# Shaping a minibinder for an Mrr domain protein

The target is a restriction endonuclease type IV Mrr domain-containing protein from Pseudomonadota.

Target sequence: MNNWKKLEKHVQEVYSFLLNMKDEGIVVGHDVQIIDKMGRSHQVDVFYQFEKAGVIHKVAIECKDHGRPIDNGLVAKFYGKLINAGDIRKVMISKYGYQKLAKEIAEDNDVLLLTIDELPKLNELIAGRIKSVALPDDTTIGEPFWTIMELRNGSVSGSYYGIDNVTNHKDFVLFYSRDHAQRFFREEELDSKNWCIRGMPQYVFRGFLLMLQFFESRGYGASIFFVSPEISERDRFYRMSMSSEVLGEQYYLGEMPVLKRD

Starting binder: GRVVFSGKELLEIGREFIEEIKRIKKDESLSEEEKEELIQNIKMKMAVLFYLMLIYLPPEEWKEYEKIKEAYREVT

Structure prediction before any mutation:
């Protein structure tokens, strides 16, 4: 497969993946018309947006299949057509790279320039944006749950803390409140450099439920840990084992997503 | 620490699905209609798995993600 077909397939795969996240406040389109503040319409090759903590994040991607390096005029045309469309992260992908002045203008106007050989960097950029929607940060409020996740270099890695279960595997840990998670964290003597408490609202919970479904056949599970309202030293955590089916029925407000094949 | 799950386990599941597709294609006890139905079910699970990899796979494993995508394309 030539490099241009690999780029097209990667963009198509990212586009298909992002479309399946539309229930999370992500709007994804191919060959999209962007309406600016003056009501004018502008075409971009790939566009996605998502909402996190009340802030909308937008990304526009332009793919150029030119037989030579992209000049500054094409870069200026790309960012210029979006100048009145609000705060949009701008990415251009080309086959043969960019002329020196094109790189300078892109840097001045916050346009990320990639070549086809930098395709793995595009995947990392898109995944980073998707992770910021799907993974909780330290401001995320848990409704319905809180959980414990691994930190690496100050950031959530995507890994979850677990506790042994009866099948010689581990359960994900869930809590109804931050206070219960904090108590559990202290009692397990977890190191705050390596572990953190994170909220699990509906959009985080959706990804969690999908993941739990894959792992249940392998002996993994989930448990809700809770403490009696009466505070005493004799009161230990109670543990209630929960299936993905029951968790989804009782706590997920939307319809469980089923990714559609293109 | 105790880890229930790292994103790396998603890679192993992906490899297992790819091998299952290969086994189904070679299974002479199945009709072509039965093979297509079984493979389609795996394809649906694989689409969800790729979605989860983009969320949960740590950055140092993106090379392995690309390898899984290529191997999957070769069998589908």
């Amino acid at each position: 497969m030539n490099n241009w077909k690999k780029l097209e397939k990667h963009v198509q795969e990212v586009y298909s993946f992002l479309l399946n996240m539309k229930d999370e406040g992500i709007v994804v389109g191919h060959d999209v018309q962007i309406i600016d503040k003056m009501g004018r319409s502008h075409q971009v090759d790939v566009f996605y947006q998502f909402e996190k903590a009340g802030v909308i994040h937008k990304v526009a991607i332009e793919c150029k299949d030119h037989g030579r390096p992209i000049d500054n005029g094409l870069v200026a045309k790309f960012y210029g057509k979006l100048i009145n469309a609000g705060d949009i992260r701008k990415v251009m992908i080309s086959k043969y790279g960019y002329q020196k002045l094109a790189k300078e203008i892109a840097e001045d106007n916050d346009v990320l320039l990639l070549t086809i050989d930098e395709l793995p960097k595009l995947n990392e950029l898109i995944a980073g944006r998707i992770k910021s929607v799907a993974l909780p940060d330290d401001t995320t409020i848990g409704e319905p749950f809180w959980t414990i996740m691994e930190l690496r270099n100050g950031s959530v890695s995507g890994s979850y803390y677990g506790i042994d279960n009866v099948t010689n595997h581990k359960d994900f840990v869930l809590f109804y409140s931050r206070d219960h998670a904090q108590r559990f964290f202290r009692e397990e003597e977890l190191d705050s450099k390596n572990w953190c408490i994170r909220g699990m609202p509906q959009y985080v919970f959706r990804g969690f439920l999908l993941m739990l479904q894959f792992f249940e056949s392998r002996g993994y599970g989930a448990s809700i840990f809770f403490v009696s309202p009466e505070i005493s030293e004799r009161d230990r955590f109670y543990r209630m084992s929960m299936s993905s089916e029951v968790l989804g029925e009782q706590y997920y407000l939307g319809e469980m997503p089923v990714l559609k094949r293109d | 620490g105790r880890v229930v799950f790292s994103g790396k386990e998603l890679l192993e599941i992906g490899r297992e699905f790819i091998e299952e597709i290969k086994r189904i294609k070679k299974d002479e006890s199945l009709s072509e209609e039965e093979k297509e139905e079984l493979i389609q079910n795996i394809k649906m699970k694989m689409a969800v798995l790729f979605y989860l990899m983009l969320i949960y796979l740590p950055p140092e494993e993106w090379k392995e993600y690309e390898k899984i995508k290529e191997a999957y394309r070769e069998v589908t």

However plausible they look, all structures and binding effects here are computed, not measured.

## The second helix and its neighbors

Problem: Step 1 applies V48M+P58E to the starting binder, the first parent. How does it fare?

Solution: The pair is predicted to be severely damaging and is dropped. Binder Val48 nestles against target Leu210, Phe214 and Leu259, while loop residue Pro58 only grazes target Arg152. The variant cannot be placed reliably. Methionine may crowd the patch, or losing proline may loosen the loop.

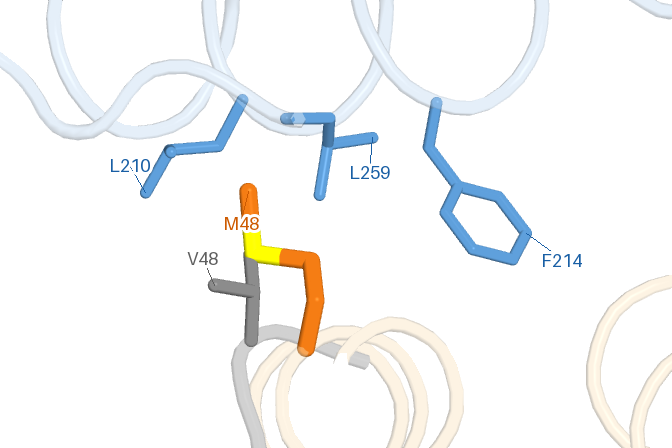
V48M, with the old side chain gray, the new one orange, and target Leu210, Phe214 and Leu259 blue. Here and below, any dashes link polar atoms that lie close in one sampled model; the text counts only contacts that most of the models share.

Problem: What does F17R+L57F do in step 2?

Solution: It is computed to be unfavorable, so the parent stays. First-helix Phe17 rests on target Phe214, and the backbone of loop residue Leu57 hydrogen-bonds to target Lys131. Arginine may suit the nonpolar contact poorly, but with two edits and no dependable model, the cause is uncertain.

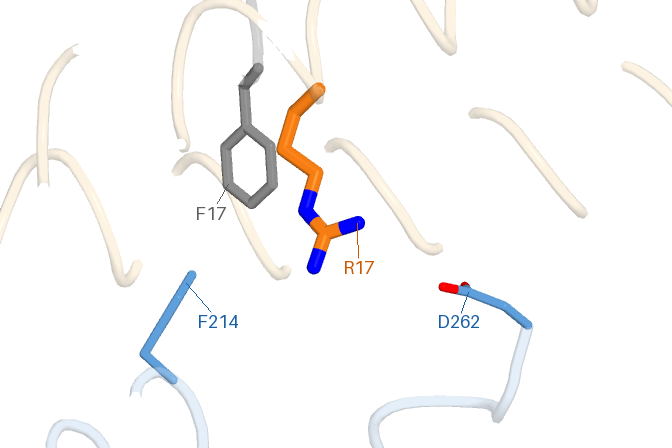
F17R with target Phe214 and Asp262.

Problem: Step 3 tries V4I in the binder's strand. Does an extra carbon matter?

Solution: The edit is predicted to be tolerated, without benefit, and is not kept. Isoleucine preserves the backbone hydrogen bond with target Tyr160 and most of the packing, probably because both β-branched residues suit a strand.

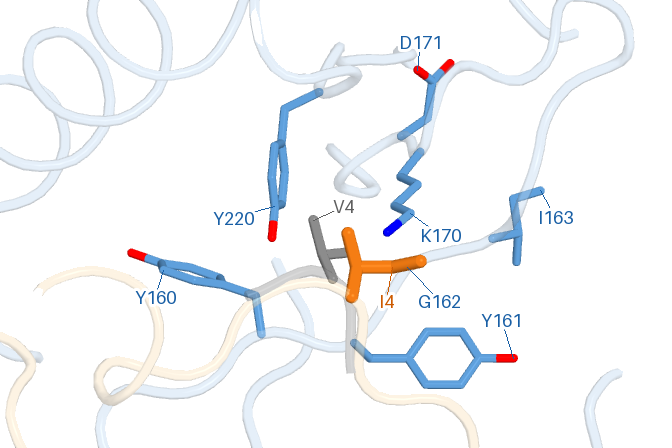
V4I among target Tyr160, Gly162, Lys170 and Tyr220.

Problem: How does the second helix take I55Y in step 4?

Solution: Tyrosine is predicted to be damaging, and isoleucine stays. Binder Ile55 lies against target Ala134 and Leu135, its backbone bonded to Lys131. The variant has no convincing placement, perhaps because the ring is too bulky here.

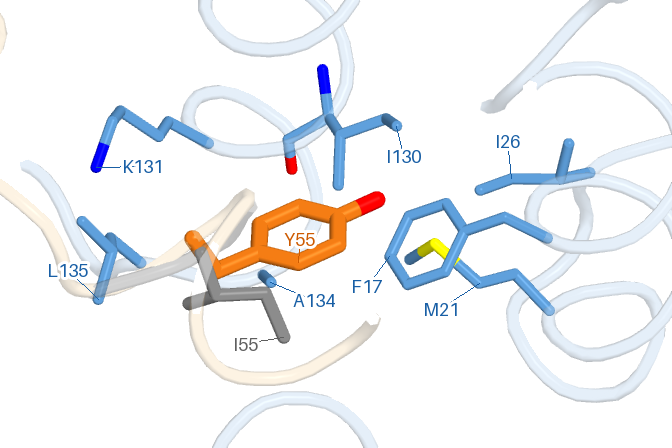
I55Y overlaid on the parent's pose, near target Ile130, Lys131, Ala134 and Leu135.

Problem: One turn away, step 5 makes L52N. What follows?

Solution: The edit is computed to be strongly unfavorable and is discarded. Binder Leu52 meets target Leu210, Met211 and Phe214, whereas the variant finds no trustworthy binding mode. This greasy surface likely offers a polar amide little in exchange for the water it must shed.

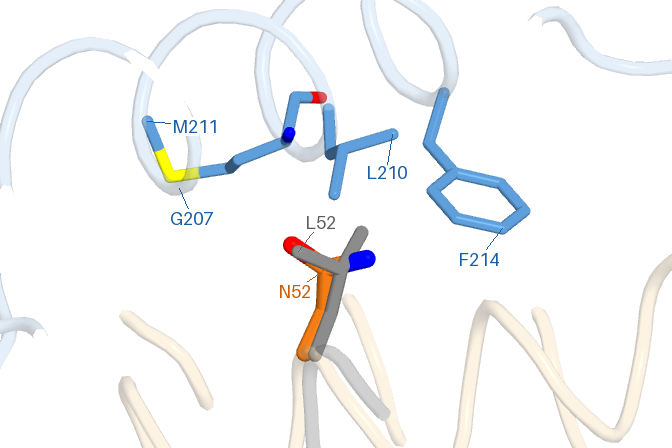
L52N facing target Gly207, Leu210, Met211 and Phe214.

## In and around the helical face

Problem: Step 6 places K43Y earlier in the second helix. What is the effect?

Solution: It is predicted to be advantageous, and this variant becomes the parent. Neither side chain touches the target consistently, so direct contacts do not explain the gain. Elsewhere, binder Phe5 trades contacts with target Ser159 and Met211 for Gly162, Lys170 and Asp171.

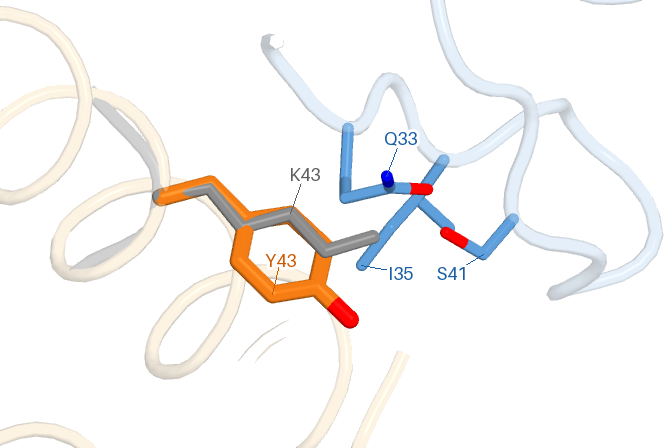
K43Y in an overlay with target Gln33, Ile35 and Ser41.

Problem: In step 7, Y72F removes a hydroxyl from the third helix. Does anything change?

Solution: The swap is computed to be neutral, leaving the parent in place. Neither ring has a lasting target contact, and the hydroxyl appears dispensable.

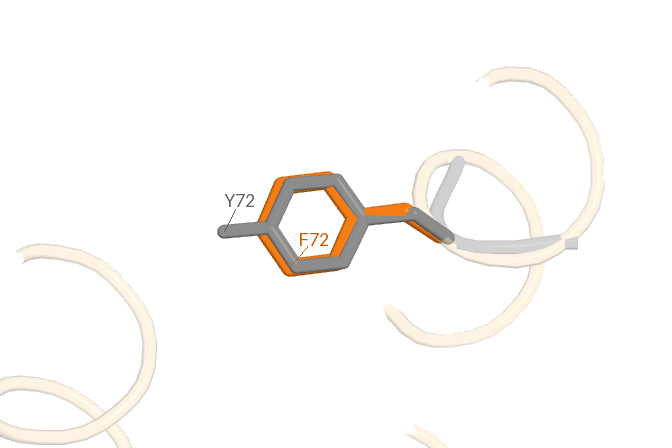
Y72F, with the old binder overlaid on the new pose.

Problem: Step 8 edits the first two helices with E12D+Y56P. What is the result?

Solution: Predicted to be highly damaging, the pair is rejected. Binder Glu12 merely brushes target Arg218, but Tyr56 sits among target Leu135, Gly158, Tyr160, Gly207 and Met211 and hydrogen-bonds to the Phe208 backbone. No reliable complex emerges. Proline removes the ring and may distort the helix, making it the likelier cause, though it is not tested alone.

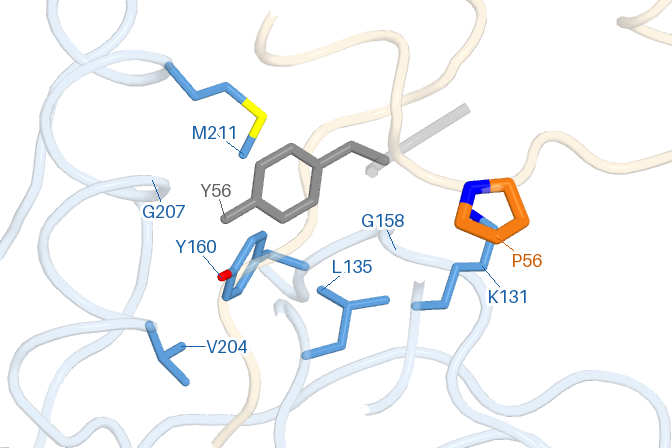
Y56P overlaid on the parent's pose, near target Leu135, Gly158, Tyr160 and Met211.

Problem: What about V48F+R73D, in the second and third helices, for step 9?

Solution: This combination is computed to be very unfavorable and is set aside. Binder Arg73 has no stable target partner in this parent, while Val48 still meets target Leu210, Phe214 and Leu259. The variant's placement is uncertain. Crowding at position 48 would fit step 1 too, but the charge reversal may contribute.

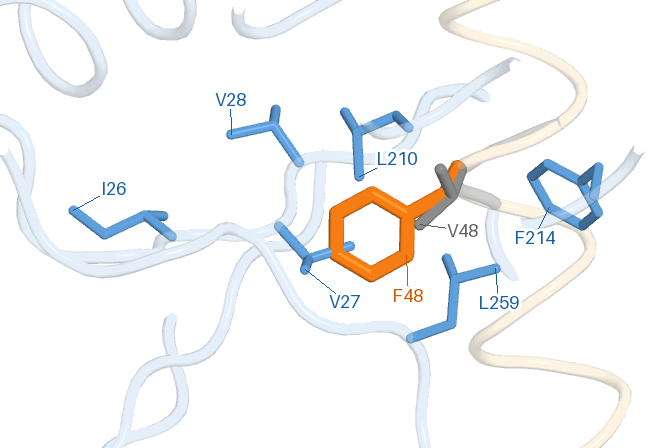
V48F overlaid on the parent's pose, near target Leu210, Phe214 and Leu259.

Problem: Step 10 tries Y72Q. How does glutamine compare?

Solution: It is predicted to be damaging, so Tyr72 remains. Neither residue engages the target, although binder Phe5 loses packing against target Tyr160, Gly162 and Lys170. Since phenylalanine is tolerated at position 72, a ring there may support the binder's own fold.

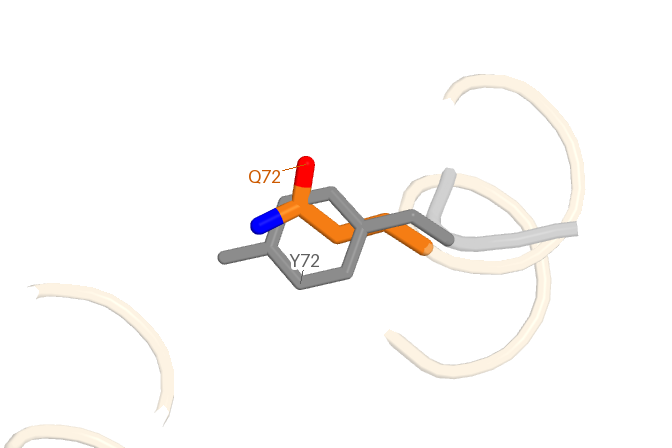
Y72Q, with the old binder overlaid on the new pose.

Problem: What comes of E36W, early in the second helix, in step 11?

Solution: Tryptophan is predicted to be tolerated but no better, and is not adopted. Unlike glutamate, it reaches target Lys95 and Ile116. The binder also shifts, and its Ile55 loses the backbone bond to target Lys131, so gains and losses may cancel.

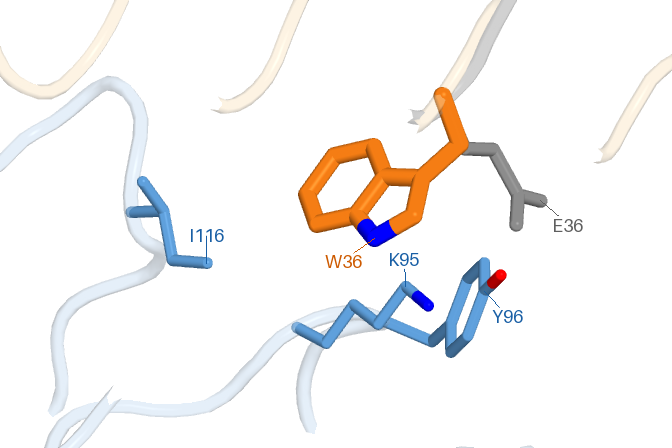
E36W in an overlay with target Lys95, Tyr96 and Ile116.

## The strand and the helices beside it

Problem: Step 12 changes the strand and the start of the first helix with R2G+S6V. How does the pair fare?

Solution: It is computed to be strongly favorable, and both edits enter the parent. The old residues only skim the target. Now binder Gly2 forms a backbone hydrogen bond with target Gly162, and Val6 settles against target Ser159, Tyr160, Phe172, Met211 and Phe215. The binder shifts, its Val4 taking over from Phe5 in pairing with target Tyr160. Strand pairing and nonpolar burial may both help, but neither edit is isolated.

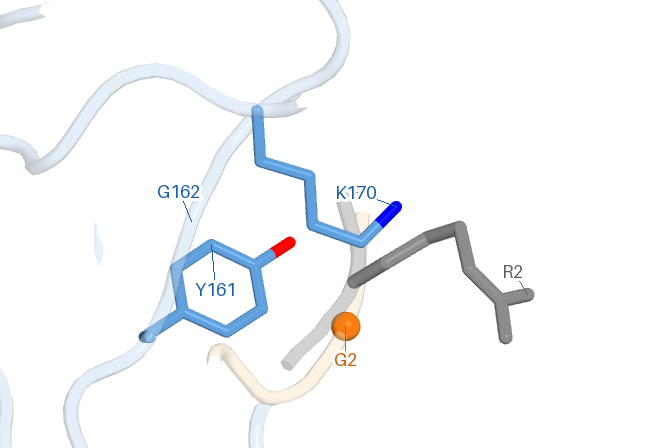
R2G beside target Tyr161, Gly162 and Lys170.

Problem: Back in the second helix, what does L52M+Y56L do in step 13?

Solution: The pair is predicted to be severely damaging and goes no further. The binder moves, Met52 lacks leucine's contact with target Phe214, and Leu56 retains only target Met211 from tyrosine's broad footprint. Both replacements are hydrophobic, which suggests that shape matters as well.

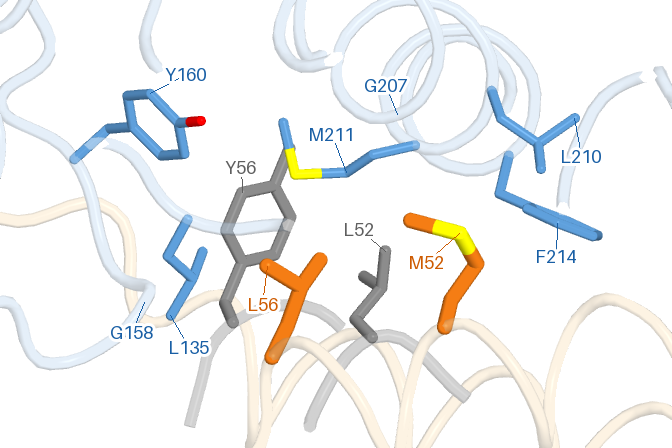
L52M+Y56L with target Leu135, Tyr160, Leu210, Met211 and Phe214.

Problem: Step 14 makes L52G alone. What happens?

Solution: Glycine is computed to be highly unfavorable, so leucine is retained. Packing against target Leu210, Met211 and Phe214 disappears at this position, and the binder shifts. Glycine probably leaves a cavity and may also weaken the helix.

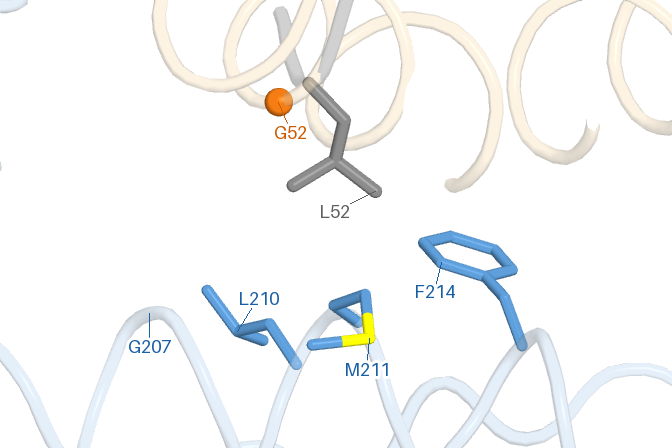
L52G facing target Gly207, Leu210, Met211 and Phe214.

Problem: Step 15 puts F5N in the loop after the strand. How does a small polar residue do?

Solution: The edit is predicted to be advantageous and joins the parent. By now binder Phe5 only grazes target Glu150, Arg152 and Ser159, and asparagine lightly touches the latter two. The pose adjusts, bringing binder Tyr51 against target Ile130. Local contacts explain little, though asparagine may suit the loop better than an underused ring.

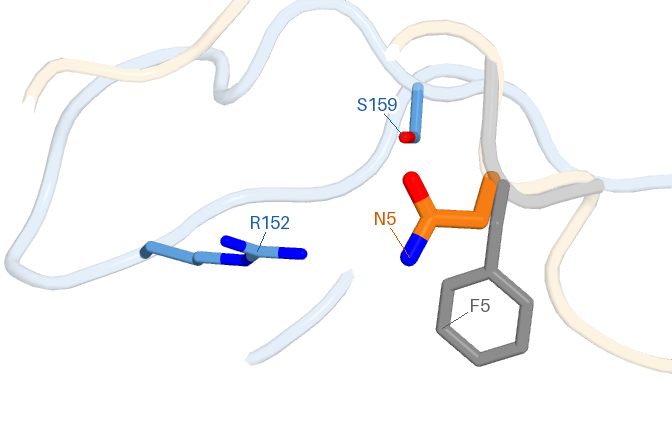
F5N in an overlay with target Arg152 and Ser159.

Problem: How does the first helix respond to E12Y in step 16?

Solution: Tyrosine is predicted to be tolerated, with no gain, and the parent stands. Both residues lean on target Arg218, but the variant loses the salt bridge between that arginine and binder Glu16, possibly offsetting any benefit from the ring.

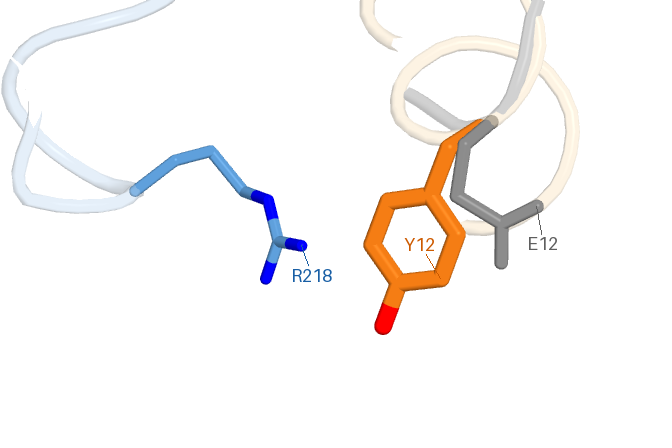
E12Y in an overlay with target Arg218.

## The whole interface

The best design carries R2G+F5N+S6V+K43Y and is computed to be far more favorable than the start, with a confidently modelled interface.

Final binder: GGVVNVGKELLEIGREFIEEIKRIKKDESLSEEEKEELIQNIYMKMAVLFYLMLIYLPPEEWKEYEKIKEAYREVT

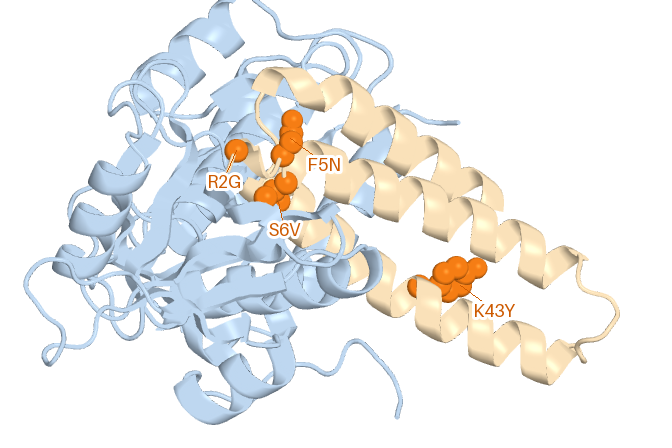
The final complex, with the target pale blue, the binder pale orange and side chains that differ from the start as orange spheres.

The predictions favor closely fitted nonpolar side chains over target Leu210, Met211 and Phe214. Binder Leu52 has the clearest support, along with Ile55 against nearby target Ala134 and Leu135. Compact Val48 and aromatic Tyr56 also appear preferred in the binder, though that evidence comes from paired edits.

They also favor a binder strand paired with target Tyr160 and Gly162, with binder Gly2 and Val6 together and, in that setting, asparagine at position 5. Away from direct contact, tyrosine is preferred to lysine at binder position 43, and an aromatic ring to glutamine at 72.

The changes to avoid, by these predictions, are a polar or absent side chain at binder position 52, a bulky ring at 55 and, more tentatively, extra bulk at 48 or loss of the ring at 56.